Student: The target is ComYC from Staphylococcus: MTTLILALLPTILKLTSFYLNTAQNNEDIQFEFFRRDLLKEKMTTQNNYEIENAYTIKLKKDKDVIRYIYKNRKIYKNINQKGNITLLNHVLSTRILKTNDNIVKLLITTGETNDEHKEILFI

The starting binder is a nanobody: QVQLVESGGGLVQVGGSLRLSCVVSGSIDSNYYMGWYRQAPGKRREMVADINNAGELYYAGSVKGRFTISRDNAKKTSYLQMNNVKPEDTGVYYCRLIDEETYWGQGTQVTVSS

The two are predicted to dock like this:
Amino acid sequence: MTTLILALLPTILKLTSFYLNTAQNNEDIQFEFFRRDLLKEKMTTQNNYEIENAYTIKLKKDKDVIRYIYKNRKIYKNINQKGNITLLNHVLSTRILKTNDNIVKLLITTGETNDEHKEILFI
Amino acid sequence: QVQLVESGGGLVQVGGSLRLSCVVSGSIDSNYYMGWYRQAPGKRREMVADINNAGELYYAGSVKGRFTISRDNAKKTSYLQMNNVKPEDTGVYYCRLIDEETYWGQGTQVTVSS
């Protein structure tokens, strides 16, 4: 028993490290993708967006209505209320603040209760 | 049950071209994004190109003008055309699909040699 456990420990540690590194990399990818997607839509809609409610940013793009929605610890994008594309997971909170008439500050907290990451986006 | 299978990787000389394919099997929503990411040894995985459900394209600055992403919705396939490849393009290329869930392929190796 003890010898088998000691023989497996290096393998278990390598697998654990791989899993943790992959999870962190995926979170970074998700946030960067969400950031780019939102800023691209804002730019292509010529800043024609509105804060629909405390949890929703709405953009009108030609014939489409695009929404970014915080709900159930996730940020979703939907198009014409069809299908939800999950852009960000593990979202603990969001806050939409106006800093002046033309600039909106998004405060987004992601991660776990004991390991939070705070992100700020200006749109 | 959704699976992404990459193919088309291999050895390519500097300045050459390579075409990667990613085939999606299983049931997915009608609205989804597909993309290509890469990871070089010792580096974090980074975005290479993405295409959304409306056909809008995103490229990393390092590949813009050299790489082209496309997709064939009938075949549920994404393509990455890599032209004028450079040594820094070496790495494992991963296909990614996002609908309500996120799916990754197992990766395909691209090696650029002089």

How does it sit?

Tutor: All structures and outcomes here are computed predictions about the interface, not measurements. Numbering is sequential along each chain, with no antibody scheme. The nanobody lies across a target helix and the neighbouring strands. Its framework residues Y37, R45 and W104 cover target I29, while Y33, D50, R96 and I98 surround target F33. CDR3 hydrogen-bonds through its backbone to target T86.

Student: What does the first candidate, T102I, do?

Tutor: Binder T102, in CDR3, only grazes target Q30. The mutation is predicted to improve binding and is kept. Isoleucine rests against target Q30 and T86, and binder E101 gains a salt bridge to target K74, while binder E56 and Y58 lose their original contacts. The gain may owe as much to this rearrangement as to the side chain itself.

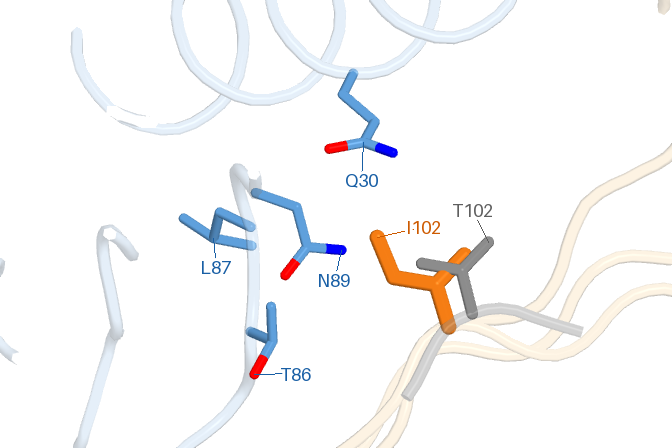
T102I near target Q30, T86, L87 and N89, with the old side chain gray, the new one orange and target residues blue. Only one of the repeated predictions is pictured each time, with dashes for its possible hydrogen bonds; the text goes by what most predictions agree on, which may be fewer bonds.

Student: What about Y33K/D50Q/D99V?

Tutor: Binder Y33, in CDR1, lies against target F33, D37 and I85 and hydrogen-bonds to D37 and K77. D50, in CDR2, now forms a salt bridge with target R36, and D99, in CDR3, pairs backbones with target T86. This candidate is predicted to bind far more weakly. No reliable pose emerges, and the three effects cannot be separated.

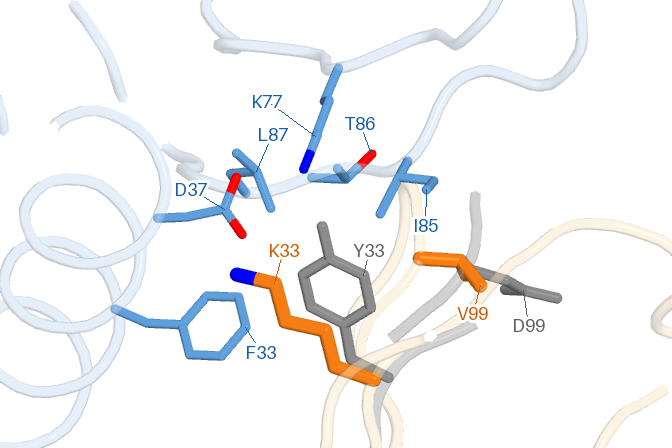
Y33K/D99V overlaid on the earlier pose, near target F33, D37, K77, I85 and T86.

Student: And Y33R alone?

Tutor: This replaces the tyrosine that links the target's helix and strands. It is predicted to diminish binding sharply, and its placement is uncertain. Arginine could in principle pair with target D37, but it lacks the ring and would bring positive charge near target K77.

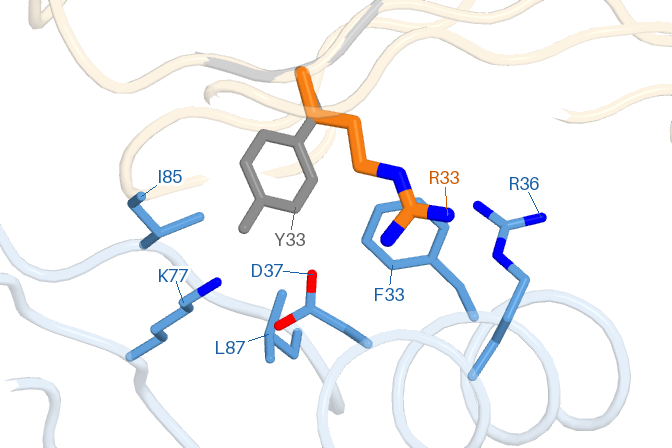
Y33R overlaid on the earlier pose, near target F33, R36, D37, K77 and I85.

Student: How does Y33W/D50G/I98L fare?

Tutor: Besides Y33 and the salt-bridging D50, this changes binder I98, which touches target F33 and I85. Predicted binding is far weaker, with no dependable pose. Tryptophan is aromatic but bulkier and lacks the hydroxyl, though any of the three mutations could be responsible.

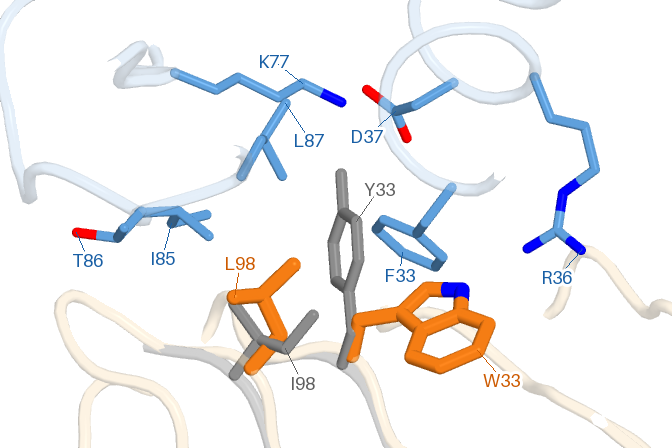
Y33W/I98L overlaid on the earlier pose, near target F33, R36, D37, K77 and I85.

Student: What if Y33K is made by itself?

Tutor: That isolates the tyrosine's contacts with target F33, D37, K77 and I85. Lysine is predicted to impair binding severely, leaving the pose unresolved. A flexible, charged chain probably cannot replace a flat ring with a hydrogen-bonding tip.

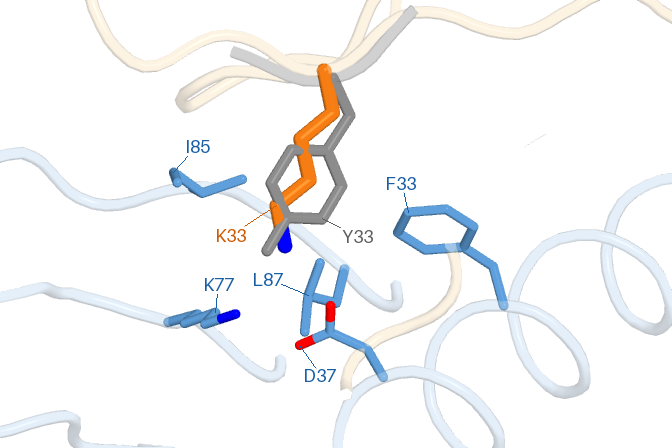
Y33K overlaid on the earlier pose, near target F33, D37, K77 and I85.

Student: What happens with Y58S?

Tutor: Binder Y58, in CDR2, leans on target R36 in the best design so far. Predicted binding is essentially unchanged, so tyrosine stays. Serine hydrogen-bonds to target K40 and binder E56 regains a salt bridge to target K61. However, E56 also nears the like-charged target E41, and binder R45 loses a backbone hydrogen bond to target N25. These changes may cancel out.

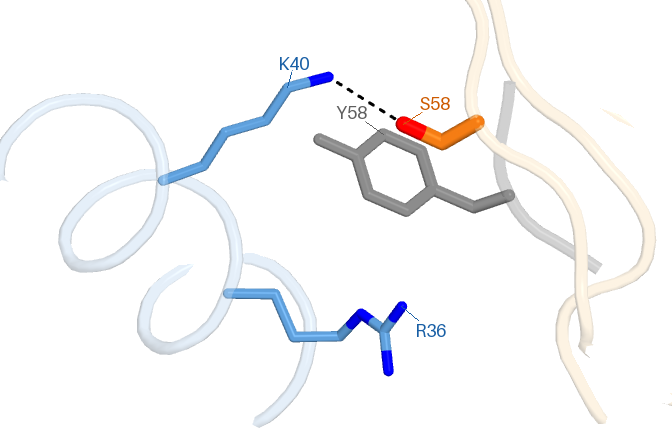
Y58S beside target R36 and K40.

Student: And D99Y?

Tutor: Binder D99 holds target T86 through a hydrogen bond between backbones. This candidate is predicted to bind more tightly and becomes the best design so far. Tyrosine keeps that bond and adds no steady contact, so the contacts don't explain the gain.

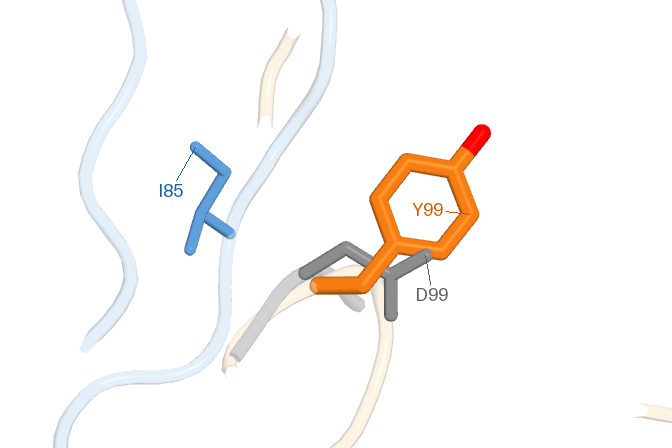
D99Y beside target I85.

Student: What does Y58L do on that background?

Tutor: It replaces the ring resting on target R36 and is predicted to diminish binding. Leucine still touches R36, and binder E56 even gains a salt bridge to target K40, so the cause is unclear.

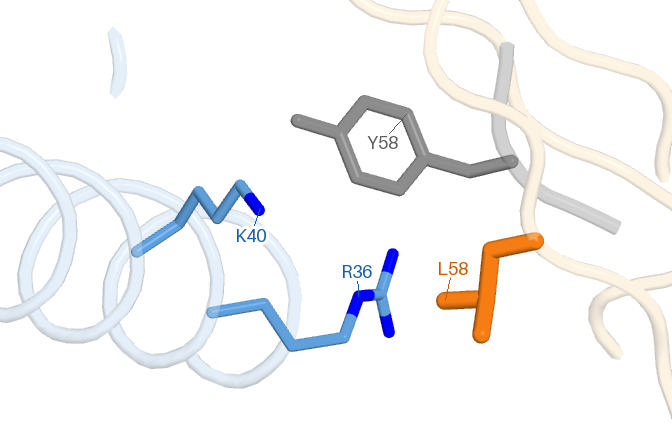
Y58L beside target R36 and K40.

Student: How about R96P?

Tutor: Binder R96, at the base of CDR3, lies against target F33. Proline is predicted to impair binding greatly, and no trustworthy pose is found. It has no backbone NH and restricts the chain, so it may distort the strand leading into the loop.

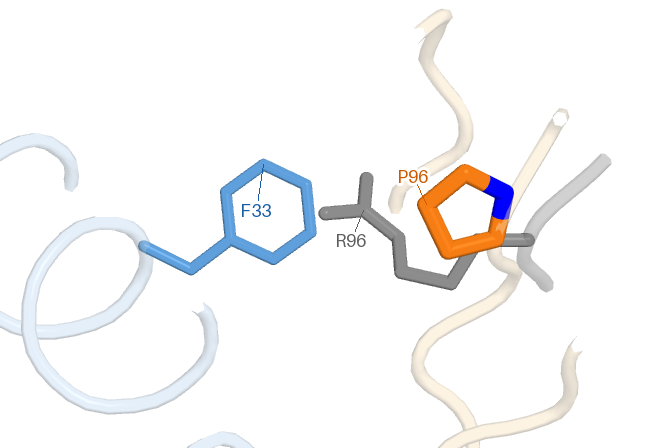
R96P beside target F33.

Student: What comes of N31F/Y58W/R96W?

Tutor: Binder N31, in CDR1, brushes target K82, G83 and I85, while Y58 touches target R36 and R96 touches target F33. The candidate is predicted to bind much more weakly. Yet F31 reaches target I79 and I85, and both tryptophans keep their positions' partners. The framework contacts shift: binder R45 trades its backbone bond to target N25 for a hydrogen bond to N26, and binder M47 meets target I29. The added bulk may reseat the nanobody unfavorably, but no single mutation can be blamed.

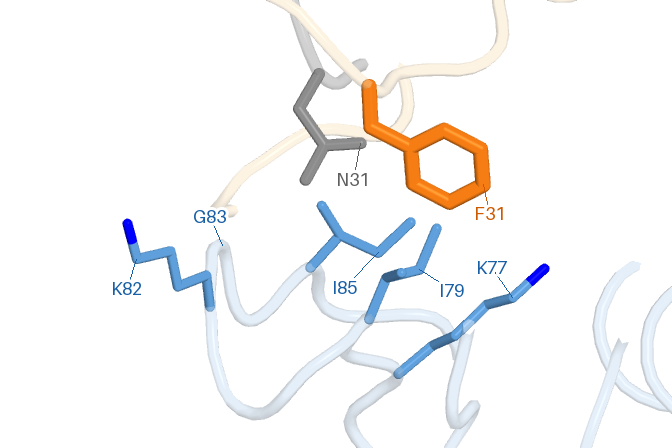
N31F near target K77, I79, K82, G83 and I85.

Student: And Y58F?

Tutor: This removes only the hydroxyl from the ring on target R36. It is predicted to leave binding about the same and is not kept. Phenylalanine makes the same contact, suggesting the hydroxyl contributes little.

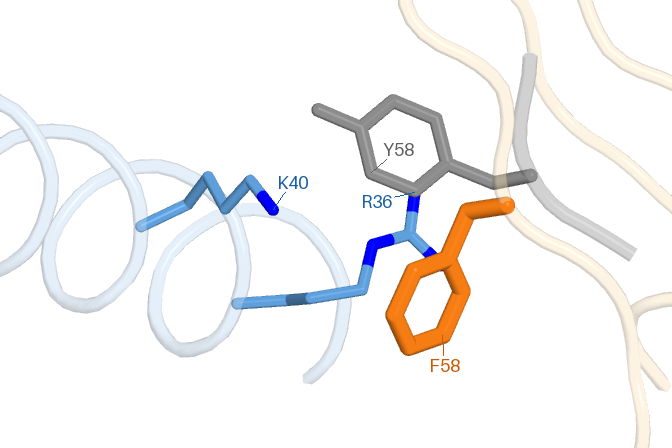
Y58F beside target R36 and K40.

Student: What does Y33R do now that D99Y is present?

Tutor: Binder Y33 still contacts target F33, D37, K77 and I85. Once more arginine is predicted to bind far more weakly, without a credible pose. The altered CDR3 apparently cannot compensate.

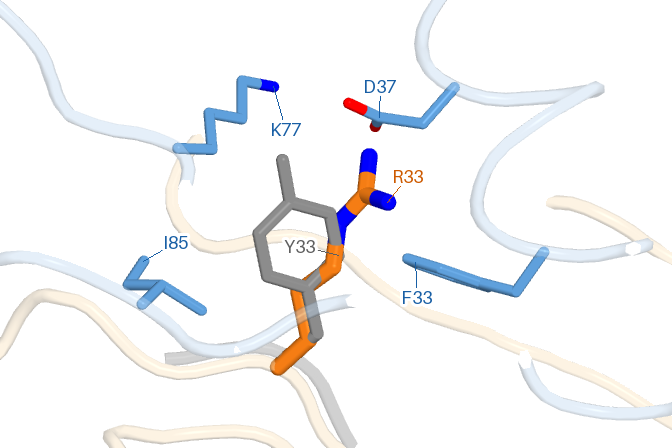
Y33R overlaid on the earlier pose, near target F33, D37, K77 and I85.

Student: What about E100I?

Tutor: Binder E100, in CDR3, hydrogen-bonds to target T86 through its backbone. Predicted binding holds about level, and glutamate stays. Isoleucine preserves the bond, as expected when the main chain does the work.

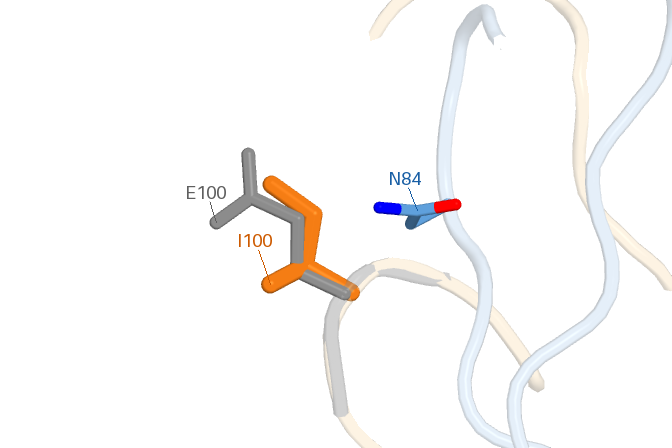
E100I beside target N84.

Student: And Y33L?

Tutor: Here the tyrosine that touches target F33 and bonds to D37 and K77 gives way to an uncharged, nonpolar residue. This is predicted to diminish binding drastically, and the pose is again in doubt. Unwanted charge therefore cannot be the whole explanation at this position. The site probably needs tyrosine's shape, its hydrogen bonds or both.

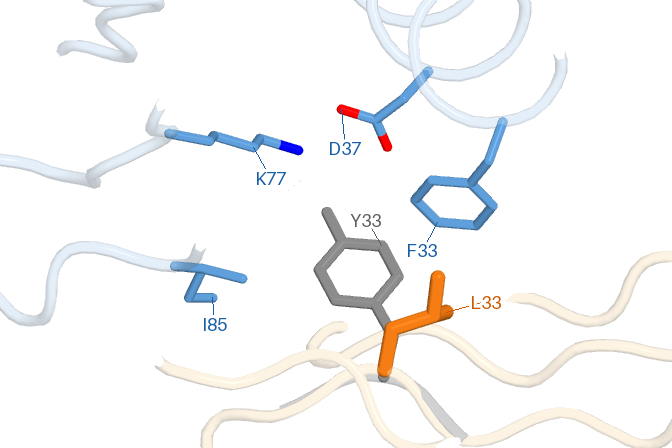
Y33L overlaid on the earlier pose, near target F33, D37, K77 and I85.

Student: What does I102S do?

Tutor: Binder I102 sits against target Q30 and T86. Serine is predicted to bind about as tightly, so isoleucine is retained. Serine only skims Q30 and binder R96 leaves target F33, but binder E56 gains contact with target K40 and a salt bridge to K61. That may offset the losses, and it suggests a large nonpolar group is not essential here.

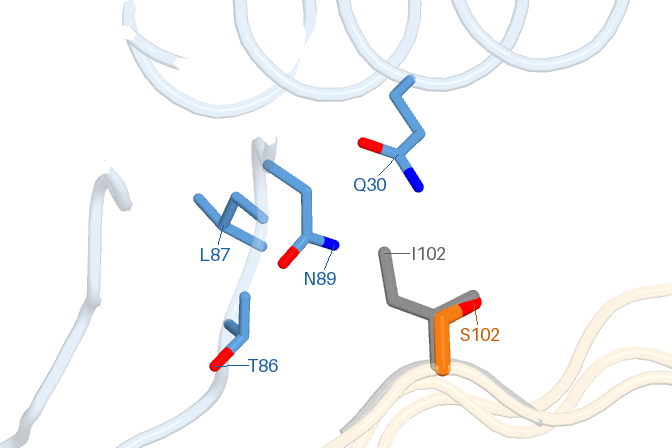
I102S near target Q30, T86, L87 and N89.

Student: How does D29G/N52H/G55D fare?

Tutor: Binder D29 is in CDR1, N52 and G55 are in CDR2, and none touches the target consistently. Together the mutations are predicted to boost binding, and all three are kept. The new residues make no steady contact either, though binder E56 now rests on target K40. An indirect effect on loop shape is plausible, but no one mutation can take the credit.

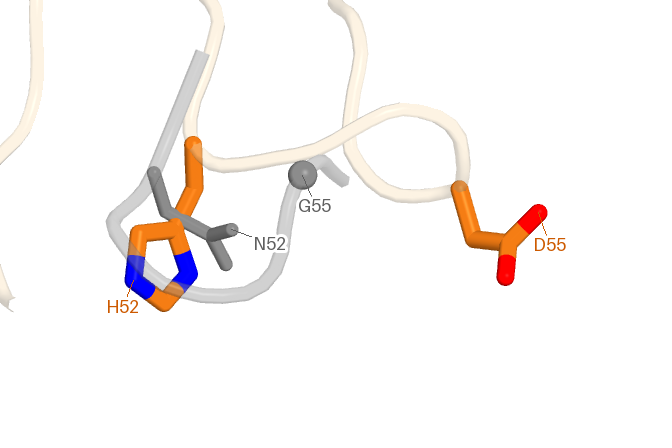
N52H/G55D, with no target residue close enough to be drawn.

Student: And N31Y?

Tutor: Binder N31 now touches target I85. The mutation is predicted to make little difference to binding and is not adopted. Tyrosine reaches target I79 and K82 as well as I85, so extra contact here evidently need not help.

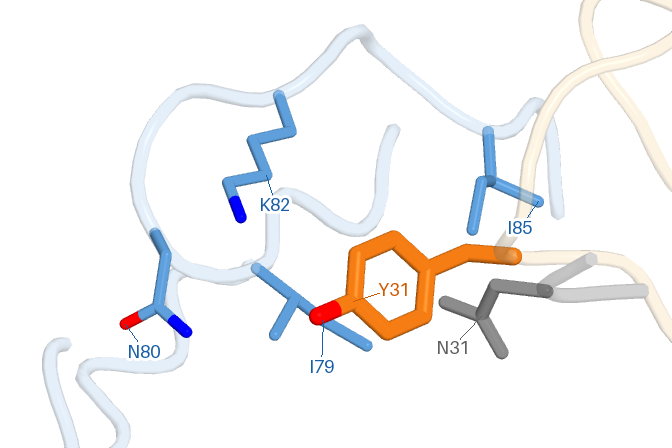
N31Y near target I79, N80, K82 and I85.

Student: Which design is best overall?

Tutor: The one carrying D29G/N52H/G55D/D99Y/T102I. It has a confidently modelled interface and is predicted to bind far more tightly than the starting design.

Its sequence is: QVQLVESGGGLVQVGGSLRLSCVVSGSIGSNYYMGWYRQAPGKRREMVADIHNADELYYAGSVKGRFTISRDNAKKTSYLQMNNVKPEDTGVYYCRLIYEEIYWGQGTQVTVSS

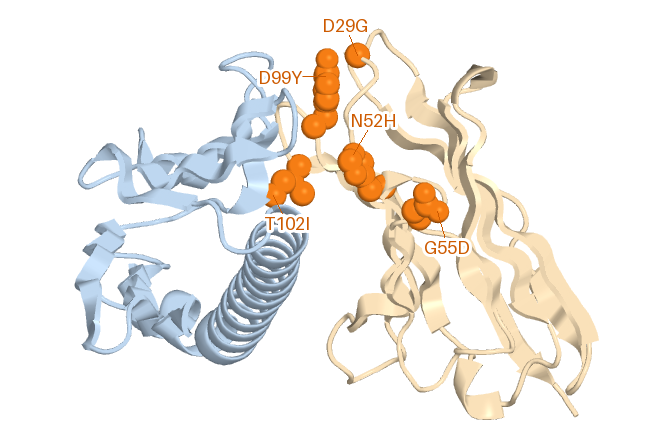
The final complex, with the target pale blue, the binder pale orange and side chains that differ from the start as orange spheres.

Student: So what does this target want from a binder?

Tutor: The predictions favor tyrosine at binder position 33, against target F33 and hydrogen-bonded to D37 and K77. Around it, the best design covers target I29 with Y37, R45 and W104, and target F33 with D50 and I98. Binder R44, D50, E56 and E101 offer opposite charges to target D28, R36, K40 and K74, respectively, though none of those pairs is tested alone.

Binder positions 99 and 100 grip target T86 through the backbone. Tyrosine is favored over aspartate at 99, while 100 accepts glutamate or isoleucine. Isoleucine beats threonine at 102, although serine does about as well in a later design. Position 58 tolerates tyrosine, phenylalanine or serine, and the loop combination G29, H52 and D55 is favored as a set.

The predictions argue against lysine, arginine or leucine at binder position 33, proline at 96, leucine at 58, and large aromatics introduced together at 31, 58 and 96.